Mutations in an antibody Fv designed against RimO

The target was the N-terminal MTTase domain of the ribosomal protein uS12 methylthiotransferase RimO from Verminephrobacter eiseniae.

Target sequence: PRIGMVSLGCPKALTDSELILTQLSAEGYETSKTFQGADLVIVNTCGFIDDAVKESLDTIGEALAENGKVIVTGCLGARTGADGGNMVRQLHPSVLAVTGPQATQQVLDAVHRNLP

Starting Fv, numbered sequentially along each chain: VH: QVQLVQSGAEVKKPGASVKVSCKASGYTFTDYLIHWVRQAPGQGLEWMGTILPLLDIINYAQKFQGRVSMTRDTSTSTVYMELSSLRYEDTAVYYCARLDPFSNYLVGEEPEEAKTYWGQGTLVTVSS VL: QSVLTQPASVSGSPGQSITISCTGTSSYIGRYNHISWYQQHPGKAPKLMIYEVSKRPSGVSSRFSGSKSGNTASLTISGLQAEDEADYYCFSHVSIELTVFGGGTKLTVL

In silico complex, binder last:
């Protein structure tokens, strides 16, 4: 299976993405830094400023349209409102999982639940 | 408790515009989508579009693209739907709604059941 | 015209079971599990009966069940009662760009 990883804007996202990609490659998955042609896409998000939030949300939408199997991780994934609302959930309810940053094992677990 | 309270009924002439308000209370206004749905007499529900107030993120149904405008005022927790170039067939009840479709997907948190909240509806009549 | 096709009407007798279909595409139904069903009595706002294909919110009778096969979602009402007479709509909400109601089905209880 082929896994795409898109990392958005944040130095911590790049570090997390490299760790995730390394472990997926070691497990025998084909990996890529784009979502074109992937069986599953991981979007590692940035949520520090409004433009980064909008870019993250747009990228999730593009990945869903292209692939259908999307896992969201990173800072935007951890961002919730006072009563538990989550904008990724609101705008893109069909994503497979949403995690916060530094959640490498949670991302790997979600991949294993959704690919052989 | 969540409430969505809409502005009162309107009568408009063809070619005019109408602006319907929807005041939200009982939750964090900016964090949830507000949908606009209309229903003409004897007809089905028709989705018009949605707005996420936090970032003013909006999507309109293709049928209404170019005639509908959705805005919000976060200081009053109110969303607005404006429909321009009104026609007789735009006569309908217009609803704002939270259509929270799903359990929470955050890892480690208790899933919540889907919830819906509808405004009382606003009758817009287009007649000469 | 909706991309989600429902029969215009269905009918059944008290105590019987009926099924209402909602047929769409892979992008609206087949690929995802984000199908809801709403019940609407005359003059009232719609009420959520089923979400995520088959889940019931609190307060909805277990007589209501949902399922999906391929590009068709189904709402089944068992033990029909007079108060079930209403309009029923399927609703697909995959993303803000893939959101639509079905055309609606009038259920008559005879």

Every structure and binding effect described here was predicted by computation, and none was measured.

The first trial put aspartate in place of heavy Leu33, which lay against target Gln90 and hydrogen-bonded to it through the backbone, and asparagine in place of light Tyr32, which touched target Gly68 and Ser94. The pair scored below the starting design, which remained the baseline. No reliable complex emerged, so contacts could not explain the result.

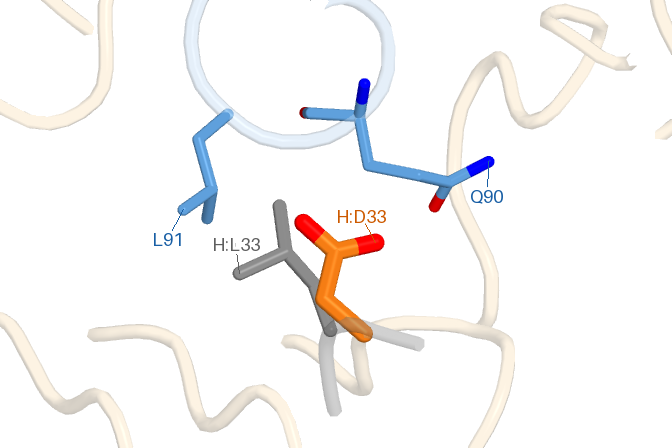
Aspartate (orange) in place of heavy Leu33 (gray), with target Gln90 and Leu91 in blue. The close-ups each come from a single predicted structure, whose polar contacts are dashed; some don't hold up in repeat predictions, and the text doesn't count them.

The second trial put asparagine in place of heavy Leu33, tyrosine in place of heavy Asp100 and glutamate in place of heavy Ser103. The latter two had only grazed target Gln90 and Arg89, respectively. The set was predicted to be very damaging. The model could not place this Fv with confidence, leaving the cause open.

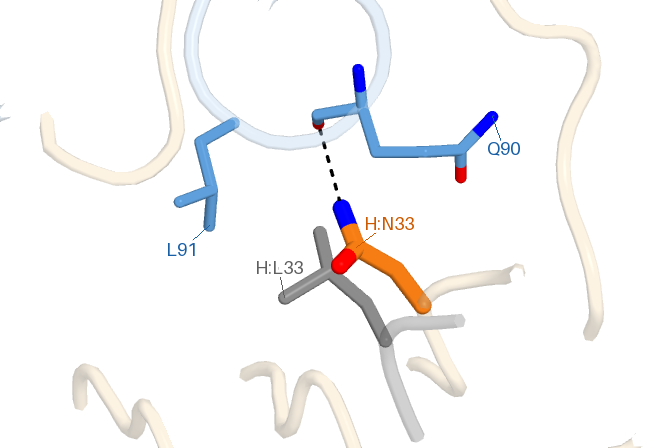
Asparagine in place of heavy Leu33, with target Gln90 and Leu91.

The third trial combined aspartate in place of heavy Leu33 and threonine in place of heavy Asp100, both beside target Gln90, with phenylalanine in place of heavy Tyr105, which rested on target Arg89. It came out far behind in the prediction, again without a dependable structure. All three trials had made heavy position 33 polar, suggesting a need for a nonpolar side chain, although none tested that alone.

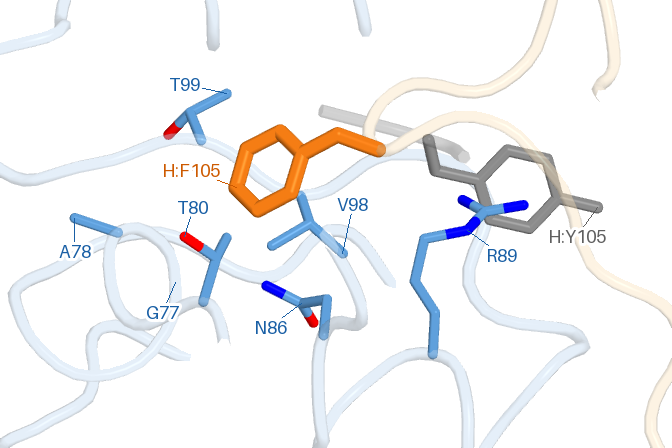
Phenylalanine in place of heavy Tyr105, with target residues including Asn86, Arg89 and Val98.

The fourth trial put valine in place of heavy Leu33, at target Gln90, and asparagine in place of light His34, which touched target Pro93 and Ser94 and hydrogen-bonded to the Pro93 backbone. This was predicted to be helpful and became the baseline. Both new residues kept the old interactions, and heavy Val33 also reached target Leu91. Smaller side chains with similar abilities may have fitted more easily, but their contributions could not be separated.

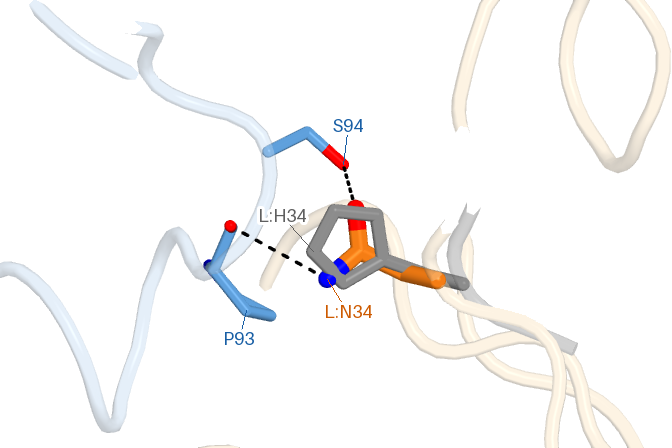
Asparagine in place of light His34, with target Pro93 and Ser94.

The fifth trial put leucine in place of heavy Tyr27, which brushed target Asp83, arginine in place of heavy Phe102, which lay on target Arg89, and asparagine in place of heavy Gly108, which had no lasting contact. The variant was much less likely to bind, by the model. Heavy Arg102 left Arg89 for a hydrogen bond to the target Asp83 backbone, heavy Thr28 lost a bond to Asp83, and the other new residues made only faint contact. Repulsion between the two arginines may have contributed.

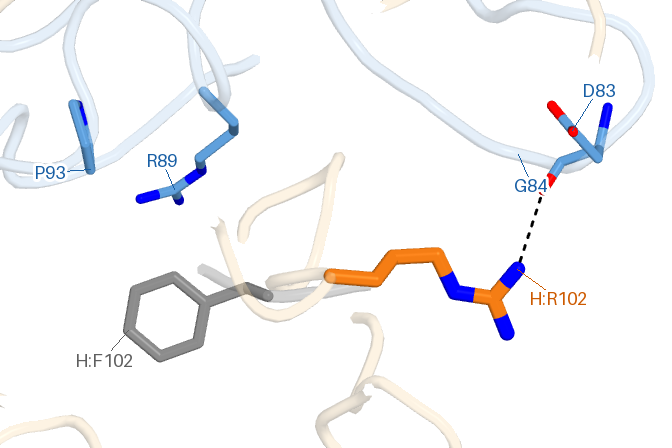
Arginine in place of heavy Phe102, with target Asp83, Gly84, Arg89 and Pro93.

The sixth trial put phenylalanine in place of light His93, which touched target Pro93, and proline in place of light Val94, which contacted target Ser94 and made backbone hydrogen bonds to it. The pair scored above the baseline and was carried forward. Light Phe93 stayed on Pro93, light Pro94 kept the bonds, and heavy Asp31 no longer sat close to the like charge of target Asp83. An aromatic face suits a proline ring, and the new proline may have steadied its loop.

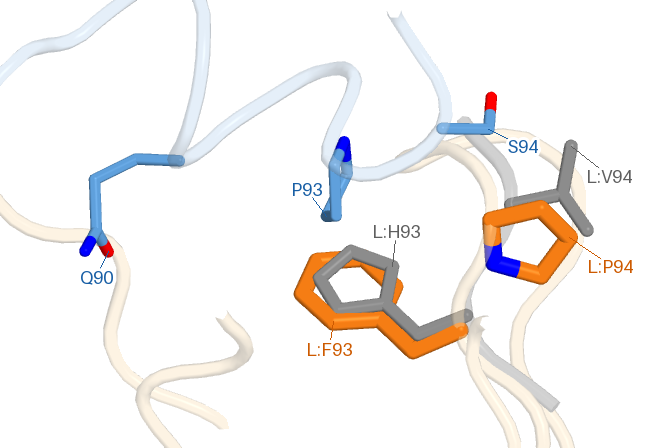
Proline in place of light Val94 and phenylalanine in place of light His93, with target Gln90, Pro93 and Ser94.

The seventh trial put leucine in place of light Asn34, which hydrogen-bonded to the target Pro93 backbone, and valine back in place of light Pro94, which bonded to target Ser94. These mutations were predicted to be very harmful. Leucine kept the packing but could not supply the hydrogen bond, and valine made only glancing contact. Valine had bonded to Ser94 in the earlier baseline, so losing the asparagine may have loosened the whole patch.

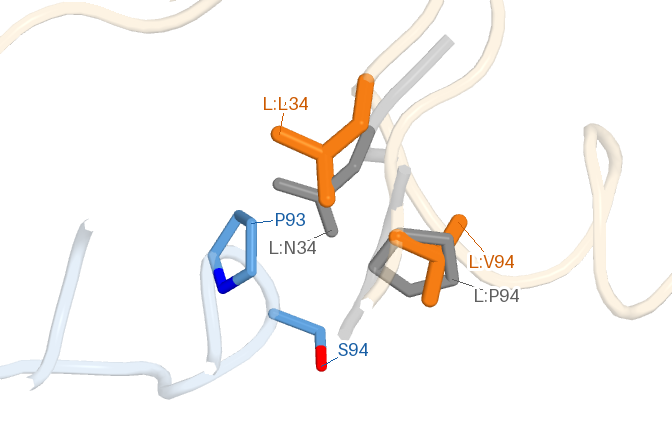
Leucine in place of light Asn34 and valine in place of light Pro94, with target Pro93 and Ser94.

The eighth trial put alanine in place of both heavy Val33, which held target Gln90, and light Phe93, which covered target Pro93. It came out behind in the prediction. Each alanine scarcely reached its partner, and heavy Tyr32 lost hydrogen bonds to target Asp83 and Gly85. A methyl group was probably too small at one or both sites.

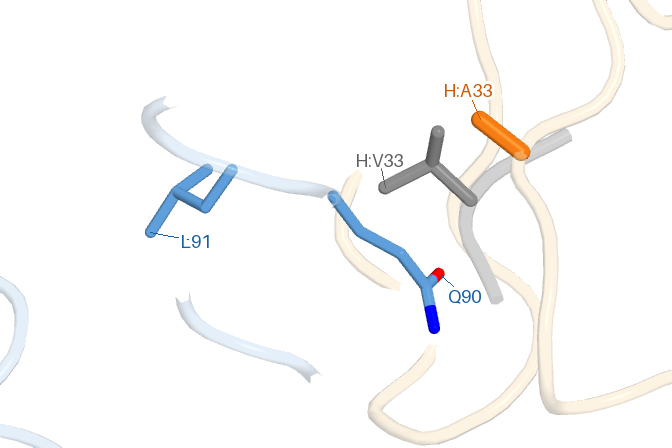
Alanine in place of heavy Val33, with target Gln90 and Leu91.

The ninth trial paired alanine in place of heavy Val33, at target Gln90, with lysine in place of heavy Phe102, at target Arg89. The combination was predicted to be damaging. Both contacts faded, the Fv shifted on the target, and heavy Tyr32 lost the same bonds. Too little bulk at heavy 33 and a positive charge beside target Arg89 were both plausible causes.

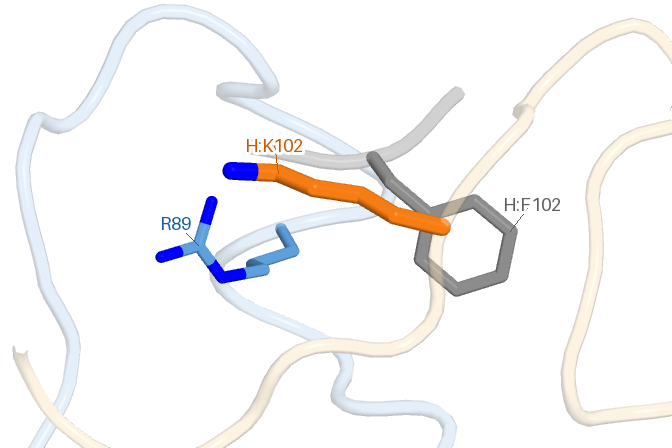
Lysine in place of heavy Phe102, with target Arg89.

The tenth trial put phenylalanine in place of heavy Leu52, which touched target Leu91, along with phenylalanine in place of light Asn34 and glutamine in place of light Phe93, both at target Pro93. The design scored below the baseline. Heavy Phe52 reached target Met87 as heavy Leu54 lost it, light Phe34 lacked the bond to Pro93, and light Gln93 hardly met that residue. The weaker hold on Pro93 may have accounted for the decline.

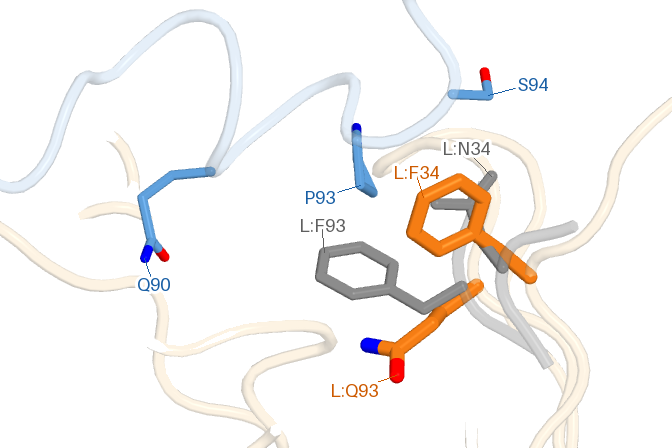
Phenylalanine in place of light Asn34 and glutamine in place of light Phe93, with target Gln90, Pro93 and Ser94.

The eleventh trial put glutamate in place of heavy Asp31, then in a salt bridge with target Arg79, and isoleucine in place of heavy Leu106, which skimmed target Val98. The mutations were predicted to be tolerated, with no clear change, and the baseline stood. Heavy Glu31 traded the bridge for a bond to the target Gly81 backbone and contact with Gly81 and Gly85, but approached the negative Asp83. Heavy Ile106 met target Asn86. Gains and losses may have cancelled.

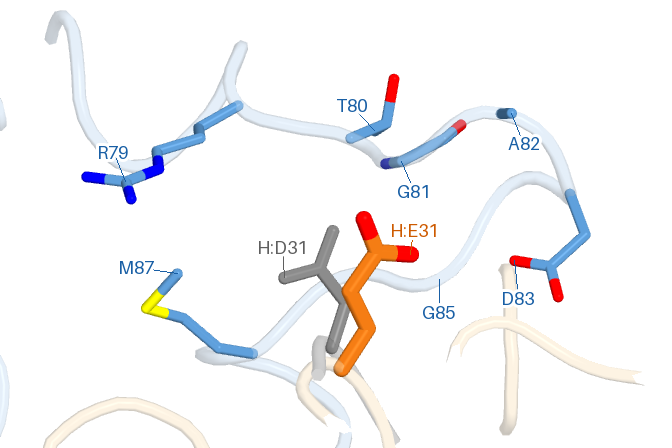
Glutamate in place of heavy Asp31, with target residues including Arg79, Gly81, Asp83 and Gly85.

The twelfth trial put threonine in place of heavy Asp31, the partner of target Arg79, phenylalanine in place of heavy Leu52, on target Leu91, and arginine in place of heavy Tyr105, on target Arg89 and Val98. By the model, this Fv was less likely to bind. The salt bridge disappeared, heavy Phe52 again took over target Met87 from heavy Leu54, and heavy Arg105 only grazed Arg89. Lost charge pairing, crowding or repulsion could each have played a part.

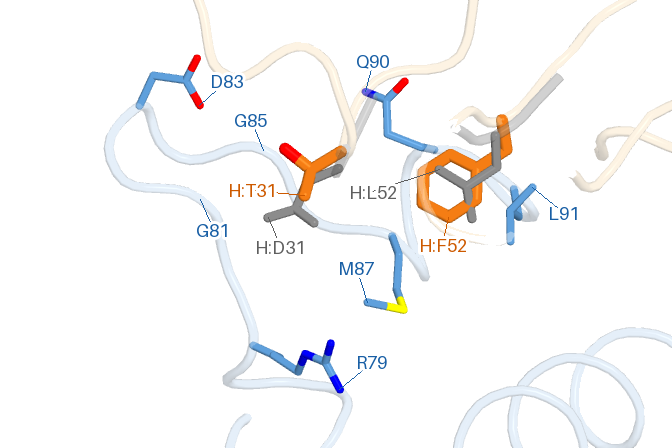
Threonine in place of heavy Asp31 and phenylalanine in place of heavy Leu52, with target residues including Arg79, Met87 and Leu91.

The thirteenth trial put glycine in place of heavy Leu54, on target Met87, tyrosine in place of heavy Phe102, on target Arg89, and proline in place of heavy Tyr105, on target Arg89 and Val98. It came out ahead in the prediction and became the baseline. Heavy Tyr102 lay against target Arg89 and Pro93 and hydrogen-bonded to Gln90, heavy Pro105 retained Arg89, and heavy Leu52 and Leu55 picked up Met87. The added hydroxyl offered a likely explanation, though no mutation was isolated.

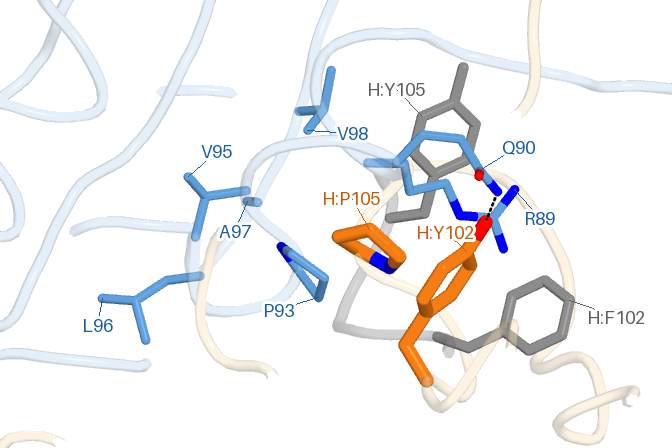
Proline in place of heavy Tyr105 and tyrosine in place of heavy Phe102, with target residues including Arg89, Gln90, Pro93 and Val98.

The fourteenth trial put alanine in place of heavy Val33, at target Gln90, and leucine in place of light Ile96, which touched target Leu91 and shared a backbone hydrogen bond with it. The result scored far below the baseline. Both positions lost their bonds and most of their contact, and heavy Tyr32 again lost bonds to target Asp83 and Gly85. Moving the side-chain branch at light 96 may have compounded the effect of the small alanine.

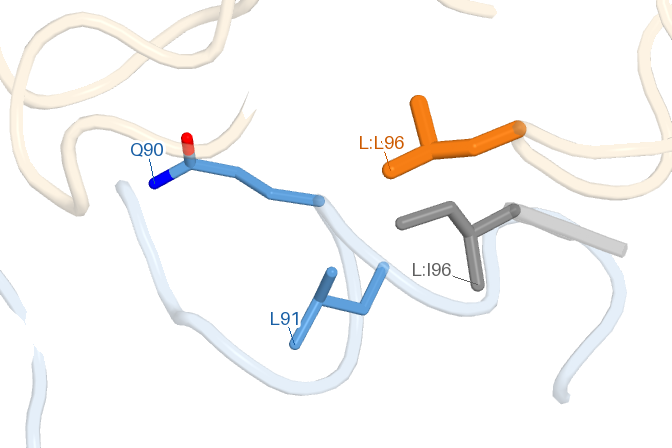
Leucine in place of light Ile96, with target Gln90 and Leu91.

The best design was that of the thirteenth trial, predicted to be far more likely to bind than the start. It carried heavy Val33, Gly54, Tyr102 and Pro105, and light Asn34, Phe93 and Pro94.

Final Fv: VH: QVQLVQSGAEVKKPGASVKVSCKASGYTFTDYVIHWVRQAPGQGLEWMGTILPGLDIINYAQKFQGRVSMTRDTSTSTVYMELSSLRYEDTAVYYCARLDPYSNPLVGEEPEEAKTYWGQGTLVTVSS VL: QSVLTQPASVSGSPGQSITISCTGTSSYIGRYNNISWYQQHPGKAPKLMIYEVSKRPSGVSSRFSGSKSGNTASLTISGLQAEDEADYYCFSFPSIELTVFGGGTKLTVL

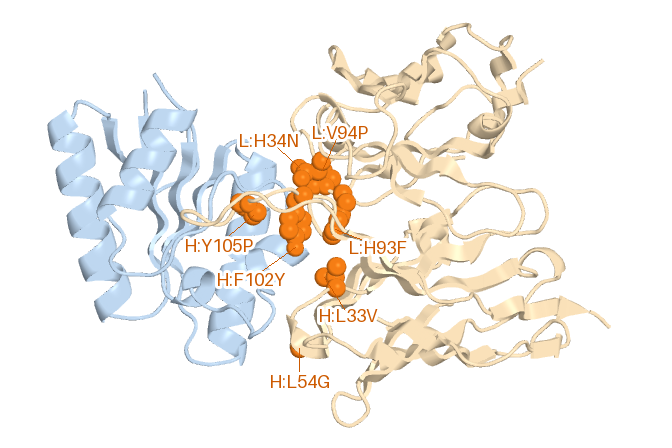
The final complex, with the target pale blue, the Fv pale orange and the side chains that differ from the start as orange spheres.

The predictions favored a binder built around the target stretch from Arg89 to Ser94, although every preference was inferred from mutations made in groups. Target Gln90 was best served by a medium nonpolar residue such as valine at heavy 33, with tyrosine at heavy 102 bonding to it while covering Arg89. Target Pro93 suited a compact hydrogen-bond donor at light 34 and an aromatic ring at light 93. Light Pro94 and Ile96 supplied backbone bonds to target Ser94 and Leu91. Around this core, heavy Thr28 and Tyr32 bonded to target Asp83, and heavy Leu52 and Leu55 covered target Met87, while heavy 54 and 105 accepted smaller residues. The predictions argued against polar residues or alanine at heavy 33, positive charges at heavy 102 or 105, phenylalanine at heavy 52, nonpolar residues at light 34, loss of the ring at light 93, and leucine at light 96.